# Editing a nanobody against a Pseudomonas DUF1652 protein

The target is a DUF1652 domain-containing protein from an unclassified Pseudomonas.

Target sequence, possibly one domain of the protein: MFLSALELRNIIESSFLPKRCQCSLSPDLKMTVKVFAEDGTDTLDLLRTDIDAQHLNSCREIHELIAGLRSDLYHHHGENEHHEVLGKAL

Starting nanobody, numbered sequentially along the chain: QVQLQESGGGLVQAGGSLRLSCAASGITISNNVLAWYRQTPGKQRERIAIIFQSGRTRYVDSVKGRFTISRDDAKNTMYLQMNSLIPEDTAVYYCNLYTVKGDYDEAFWGRGTQVTVSS

In silico complex, binder last:
């Protein structure tokens, strides 16, 4: 891996502030990202499992992962943010 | 001894409906995230529906509008209502529970139930 497990988790978790984010890494280098609701509950707004951390070999790949996670998060809340997907994007 | 037990699978004609159930024992489903996955022969297992603790749901496009995931926390059971079935829905369907509380993540899986949609 490009970064240590602790470094990777810290970067991903901090990228979602002020939302609480919990990133875990299994011994087989599969990563799970949980993003919680901002109301102090353990309700999730995002759950992505089975992320292959072994292939995060650059800052660019980590940034692209974070961007994808953010897209999933906001697609879940505001499907109209990606208006191209709705067929009337123009 | 966490167990998830699927039921309700079987053979159905295209255009028909099935309701899958997943009963949990050894763990309560309340405050946990639940999902349905399916696996077709020769392909990787895919998550097709997820229901969060809030009751909020998300579906893959191929089942949106036809399938409905629901949960009954009092009965410790989750459901998948499958309407307007097509042969491409033929797969083994797995229920999944993901723990959200505590210091560690655990995912629990059922053994799967076969759904076969004849044309």
């Amino acid at each position: 891996m490009f970064l240590s497990a602790l470094e990777l988790r810290n970067i991903i978790e901090s990228s979602f502030l002020p939302k609480r984010c919990q990133c875990s890494l299994s011994p087989d280098l599969k990563m799970t990202v949980k993003v919680f609701a901002e109301d102090g509950t353990d309700t999730l707004d995002l759950l992505r499992t089975d992320i292959d951390a072994q292939h995060l070999n650059s800052c660019r790949e980590i940034h692209e992962l974070i961007a994808g996670l953010r897209s999933d998060l906001y697609h879940h809340h505001g499907e109209n943010e990606h208006h191209e997907v709705l067929g009337k994007a123009l | 001894q966490v167990q998830l037990q699927e039921s309700g699978g079987g053979l159905v004609q295209a255009g028909g409906s099935l309701r899958l159930s997943c009963a949990a024992s050894g763990i309560t489903i309340s405050n946990n995230v639940l999902a349905w996955y399916r696996q077709t022969p020769g392909k990787q297992r895919e998550r097709i529906a997820i229901i969060f603790q809030s009751g909020r749901t998300r579906y893959v496009d191929s089942v949106k509008g036809r399938f409905t995931i629901s949960r009954d926390d009092a009965k410790n059971t989750m459901y998948l209502q499958m309407n307007s079935l097509i042969p491409e829905d033929t797969a083994v369907y797995y229920c999944n529970l993901y723990t959200v509380k505590g210091d560690y993540d655990e995912a629990f899986w059922g053994r799967g139930t076969q759904v076969t949609v004849s044309s």

Every structure and every verdict on binding here is predicted by computation; none has been measured.

1. What does Q53→K/K101→F do to the starting nanobody? It makes binding far less likely, by the model. The binder's Q53, in CDR2, hydrogen-bonds to the backbone of target D42 and L44 and rests against T43, while its K101, in CDR3, lies against D42. The variant has no reliable pose. Lysine may be unable to reproduce the hydrogen bonds of the glutamine amide, but either edit could be responsible. The starting design remains the current lead.

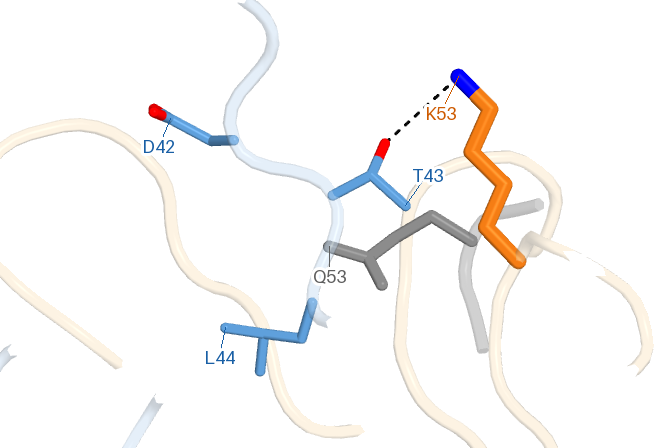
Q53→K beside target D42, T43 and L44, with the old side chain in gray, the new one in orange and target residues in blue. Throughout, dashed lines are the polar contacts of just the one model drawn; the text counts only contacts that most of the models share.

2. How does F52→A/G102→D fare? The calculation strongly disfavors it, and it is dropped. The binder's F52, in CDR2, packs against target L44 and H76, whereas its G102 only grazes target Q22. The model cannot place the variant with confidence. Alanine removes the aromatic ring and plausibly leaves a gap, though replacing a flexible glycine with a charged residue could also disturb CDR3.

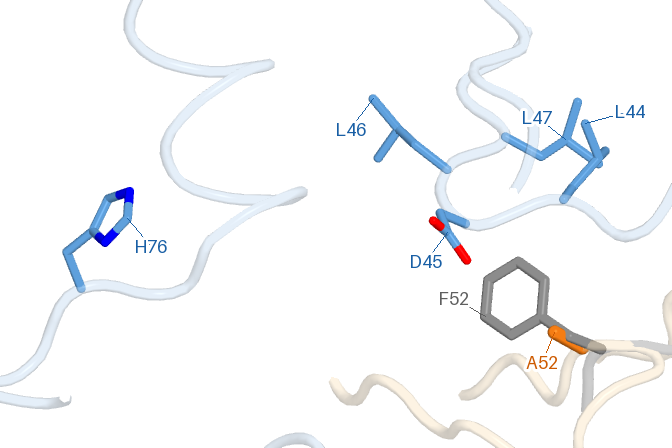
F52→A with target L44, D45, L46, L47 and H76.

3. What comes of F52→W/R58→V? This pair is much less likely to bind, by the model, so the current lead stays. Both original side chains lean on target H76, and F52 also covers target L44. No dependable arrangement emerges after the edits. Tryptophan may be too bulky for the space, or valine too short to reach H76.

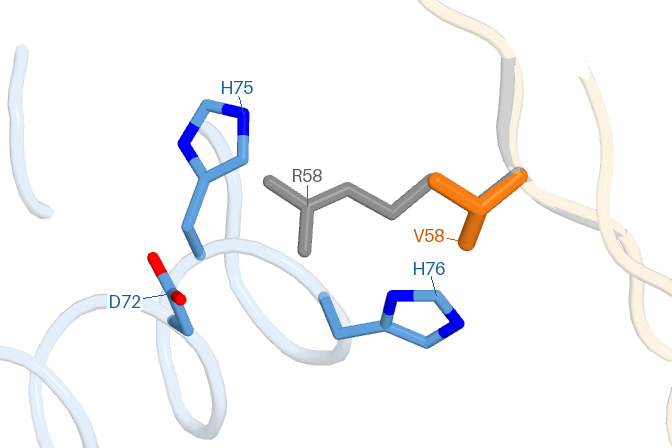
R58→V laid onto the earlier design's pose, near target D72, H75 and H76.

4. Does V100→T change the picture? The calculation has no real preference, and valine stays. In CDR3, V100 nestles against target F36, D42 and L44. Threonine keeps only L44, and as the pose shifts, the binder's Y98 loses touch with target T49. Threonine has valine's branched shape with a hydroxyl in place of one methyl, which may be why it is tolerated despite the thinner packing.

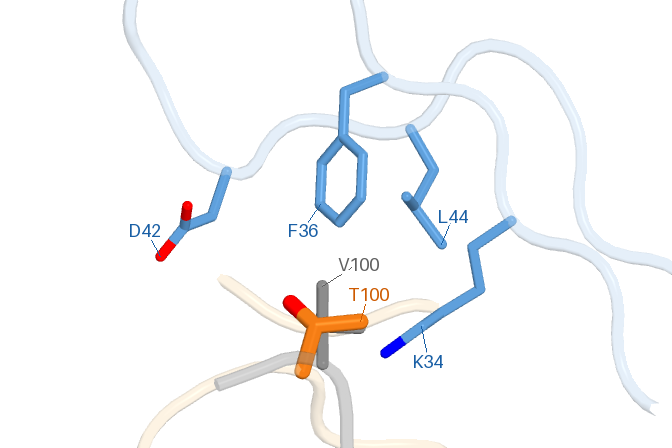
V100→T among target K34, F36, D42 and L44.

5. Where does R58→I/D105→M take the design? It becomes far less likely to bind, by the model, and neither edit is kept. The binder's R58 lies against target H76, and its D105, in CDR3, forms a hydrogen bond with target S24 and a salt bridge with K34. The variant finds no convincing pose. Two charged side chains become hydrophobic beside polar partners, a plausible cost that cannot be assigned to either edit alone.

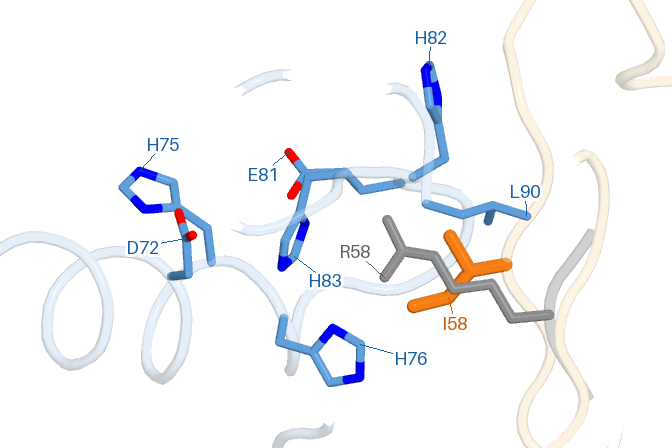
R58→I with nearby target residues, including D72, H75 and H76.

6. What happens with D105→P? Binding is about as likely as before, by the model, and the current lead is unchanged. Proline gives up the links to target S24 and K34 and makes no lasting contact in the shifted pose. The aspartate's interactions therefore seem dispensable in this design, unless proline compensates by stiffening the loop.

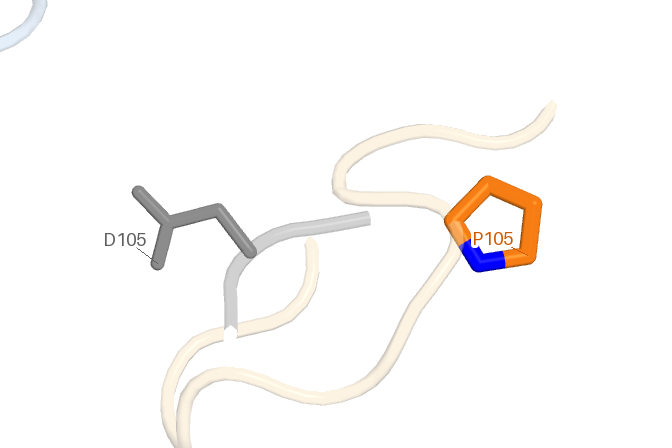
D105→P, with the old binder laid onto the new pose and no target residue near enough to draw.

7. How does Y98→L/D105→T compare? It is heavily disfavored by the calculation and set aside. The binder's Y98, in CDR3, spreads across T32, K34, L47 and T49 on the target's strands, and its D105 engages target S24 and K34. No trustworthy pose remains. Since position 105 tolerates proline, suspicion falls on the loss of the broad, flat ring at 98, although this round does not isolate it.

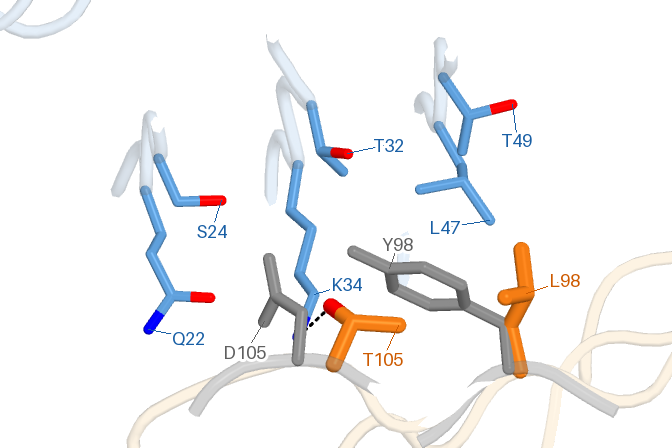
Y98→L/D105→T with target Q22, S24, T32, K34, L47 and T49.

8. And Y98→L/V100→F? By the model, this variant is far less likely to bind, and it goes no further. The edits alter both the ring lying on the target's strands and the valine beside target F36, D42 and L44, leaving the binder without a clear placement. Leucine at 98 is shared with round 7, which strengthens the suspicion, but phenylalanine could also crowd the space at 100.

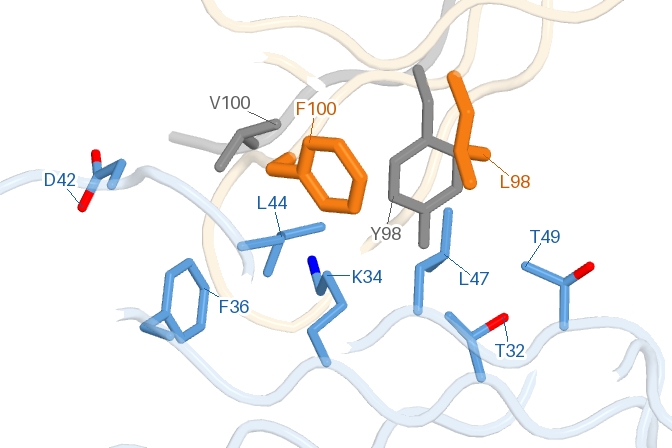
Y98→L/V100→F with target T32, K34, F36, D42, L44, L47 and T49.

9. What follows from F52→I/D105→H? The calculation disfavors the pair by a wide margin, leaving the current lead in place. Beforehand, F52 meets target L44 and H76, and D105 meets target S24 and K34; afterward, the pose is too uncertain to read. Branched isoleucine may be a poor substitute for a flat ring, and histidine lacks the negative charge that pairs with K34. Both could contribute.

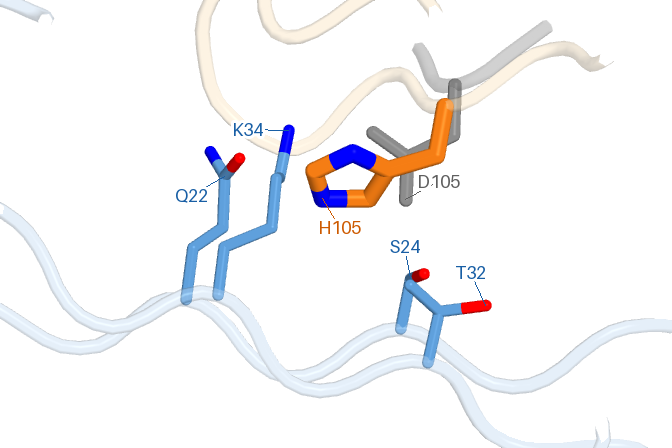
D105→H laid onto the earlier design's pose, near target Q22, S24, T32 and K34.

10. What does the model make of R58→K/Y98→F? It finds the variant more likely to bind, and this becomes the current lead. Where arginine rests on target H76, lysine hydrogen-bonds to the backbone of D72, in a target helix. F98 keeps tyrosine's contacts with target T32, K34, L47 and T49, suggesting that the ring does that work without the hydroxyl. The pose also shifts: binder R56 now packs against target D45, and binder D105 gains a hydrogen bond to target T32. Neither edit can take sole credit.

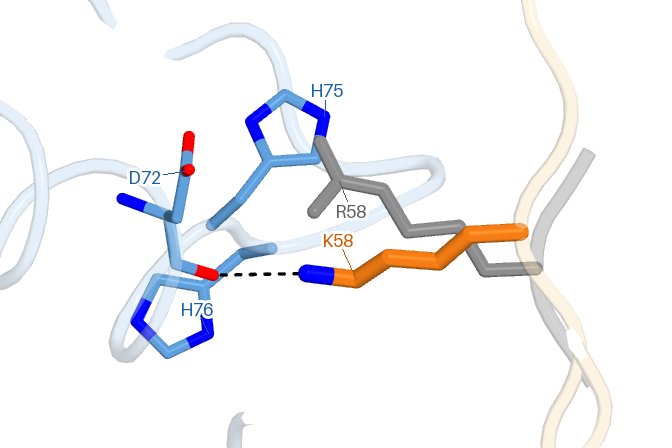
R58→K beside target D72, H75 and H76.

11. How does F98→Y/D105→H turn out? It is disfavored by the calculation, so F98 and D105 stay. Tyrosine touches the same target residues as phenylalanine. Histidine, however, trades the aspartate's hydrogen bonds to target S24 and T32 and its salt bridge with K34 for contact with S26. That loss is the visible difference, but the restored hydroxyl may carry a cost too, especially as round 6 removes the aspartate without penalty.

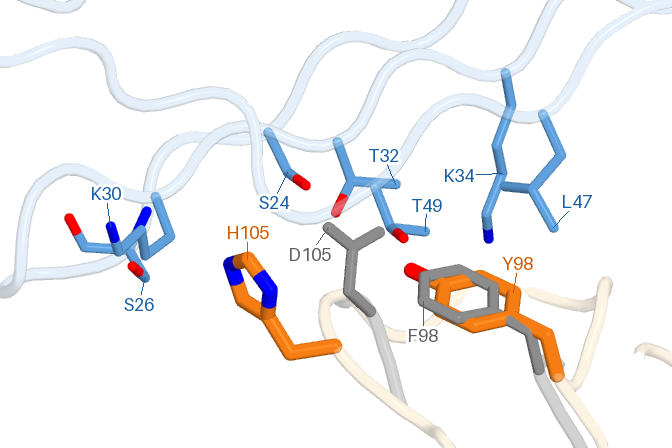
F98→Y/D105→H with target residues including S24, S26, T32, K34, L47 and T49.

12. What is the effect of S54→N? The design is more likely to bind, by the model, and the edit joins the current lead. Serine at this CDR2 position only brushes T43 in a target loop, while asparagine settles against it as the pose adjusts. The longer side chain probably closes a small gap, next to where the binder's Q53 holds the same loop.

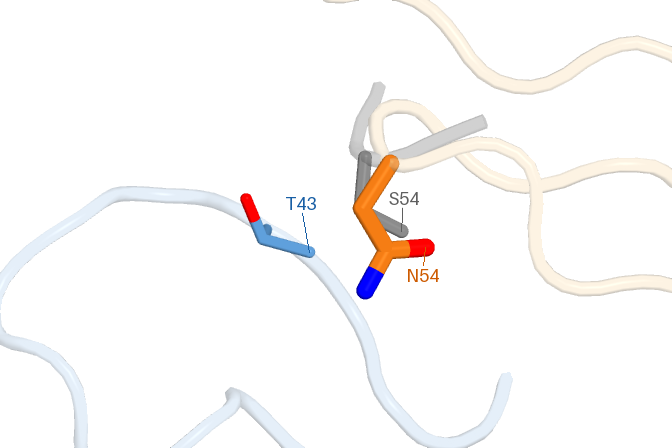
S54→N beside target T43.

13. What comes of T99→R/K101→G? The calculation favors it, and both edits are carried forward. The binder's T99 scarcely reaches target K34, while its K101 by now both lies against target D42 and forms a salt bridge with it. Neither new residue keeps a steady hold on the target, so the contacts do not explain the gain. Glycine might let CDR3 take a more comfortable shape, but that is conjecture.

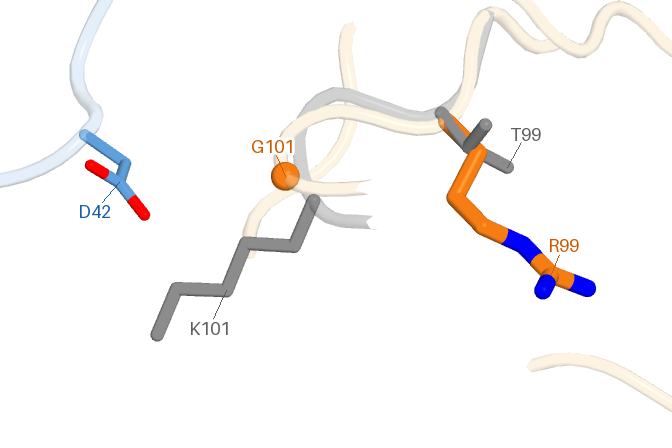
T99→R/K101→G with target D42.

14. How does F52→L/K58→P fare? Binding becomes much less likely, by the model, and the pair is discarded. In the current lead, F52 lies along target L44, D45 and L46, while K58 bonds to the backbone of target D72 and touches H76. The variant cannot be placed reliably. Proline cannot supply lysine's hydrogen bond and may distort the binder's backbone. Every replacement of F52 also coincides with a large setback, though always alongside another edit.

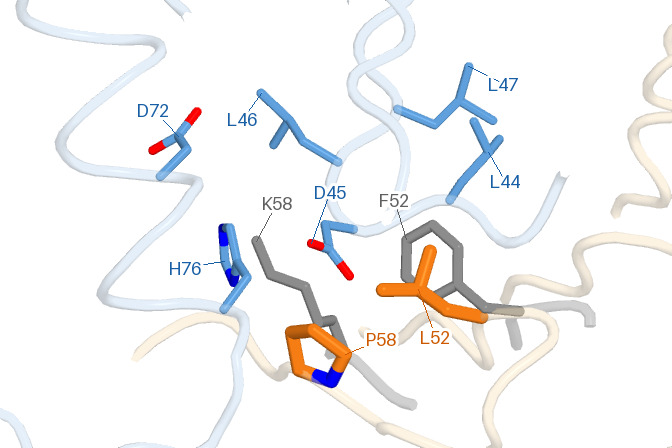
F52→L/K58→P with target L44, D45, L46, L47, D72 and H76.

15. Does I29→L make a difference? It is neither favored nor disfavored by the calculation, and isoleucine is retained. This CDR1 position has no persistent target contact with either side chain, so exchanging similar hydrophobic residues presumably leaves the interface much as it is.

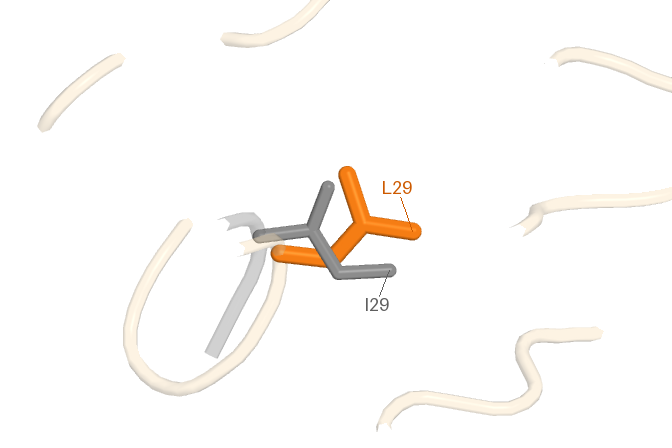
I29→L, with no target residue close enough to draw.

16. What about A107→E? The model rates it about as likely to bind as the current lead, which stays. Alanine at this CDR3 position has no stable contact with the target, and glutamate only skims target T49 in a shifted pose. The added charge appears to find no useful partner.

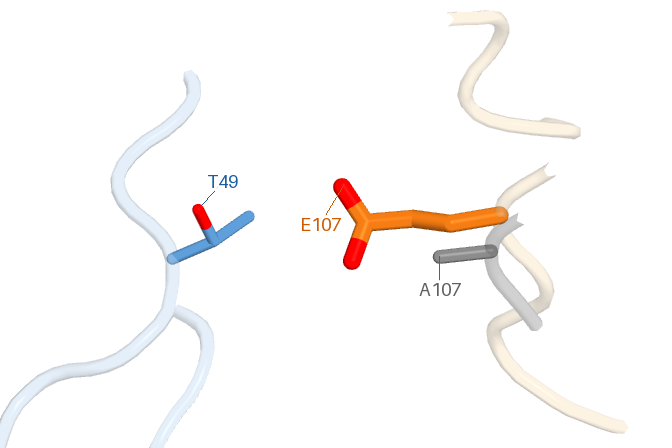
A107→E near target T49.

17. Where does G102→S/A107→E take the design? The pair is favored by the calculation and becomes the current lead. Neither position holds the target steadily, before or after. The pose moves, however, bringing binder V100 against target F36 and binder D105 against target K34, while D105 loses its hydrogen bond to target S24. Because A107→E alone makes little difference, the serine seems to matter, by itself or together with the glutamate, perhaps by reshaping CDR3.

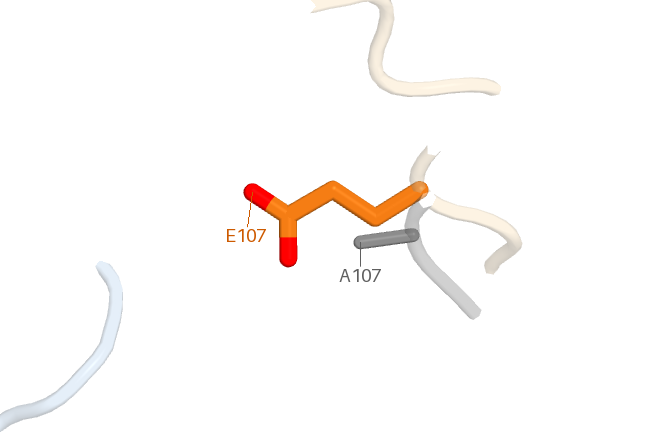
A107→E, with no target residue within drawing range.

18. What does V100→A do? It leaves the design less likely to bind, by the model, so valine is kept. V100 fits against target F36, D42 and L44, whereas alanine merely grazes K34. Taken with the tolerated threonine of round 4, this suggests that the site needs enough side-chain volume to reach at least L44.

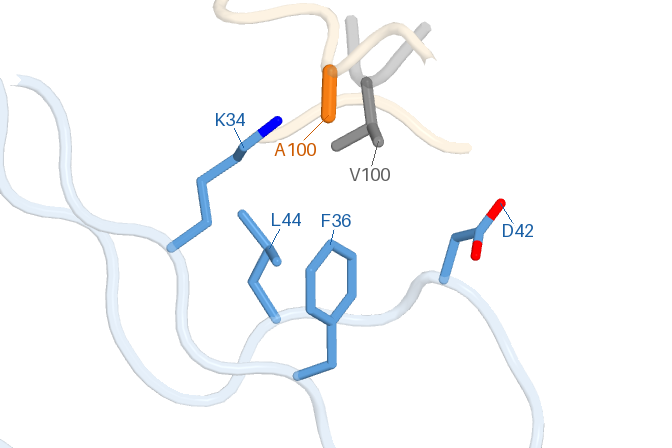
V100→A among target K34, F36, D42 and L44.

The best design overall comes from round 17. It carries S54→N/R58→K/Y98→F/T99→R/K101→G/G102→S/A107→E and is far more likely to bind than the starting nanobody, by the model, with a confidently predicted interface.

Final sequence: QVQLQESGGGLVQAGGSLRLSCAASGITISNNVLAWYRQTPGKQRERIAIIFQNGRTKYVDSVKGRFTISRDDAKNTMYLQMNSLIPEDTAVYYCNLFRVGSDYDEEFWGRGTQVTVSS

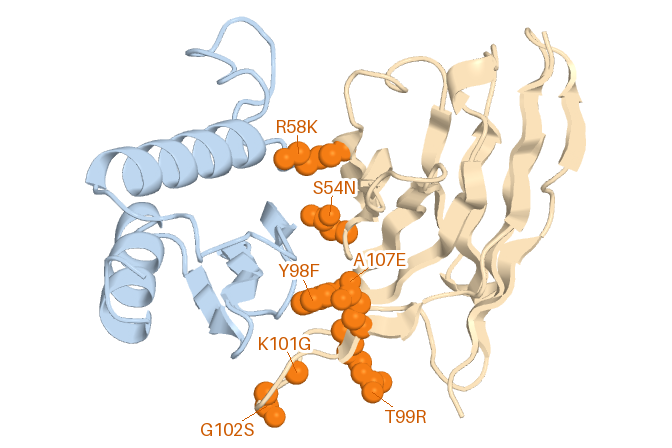
The whole final complex, with the target in pale blue, the binder in pale orange and side chains that differ from the start as orange spheres.

The predictions favor a binder that covers the target's stretch from D42 to T49 and the neighboring strand bearing T32, K34 and F36. The packing comes from phenylalanines at binder positions 52 and 98 and a compact, branched residue at 100, supported by V33 and I50 against target L47.

Around that patch, the favored design uses polar side chains that reach the target's backbone: Q53 to D42 and L44, R56 to L44, framework R47 to L47, and K58 to D72. The binder's R56 also pairs with target D45, although V33, R47, I50 and R56 are never tested by an edit. Asparagine is preferred to serine at 54, against target T43. Aspartate at 105 complements target K34, though proline is tolerated there in the starting design. CDR3 positions that make no steady contact are also worth varying.

The calculations argue against shrinking position 100 to alanine. Less directly, because the evidence comes from paired edits, they also argue against replacing F52 or Q53, losing the ring at 98, or putting valine, isoleucine or proline at 58.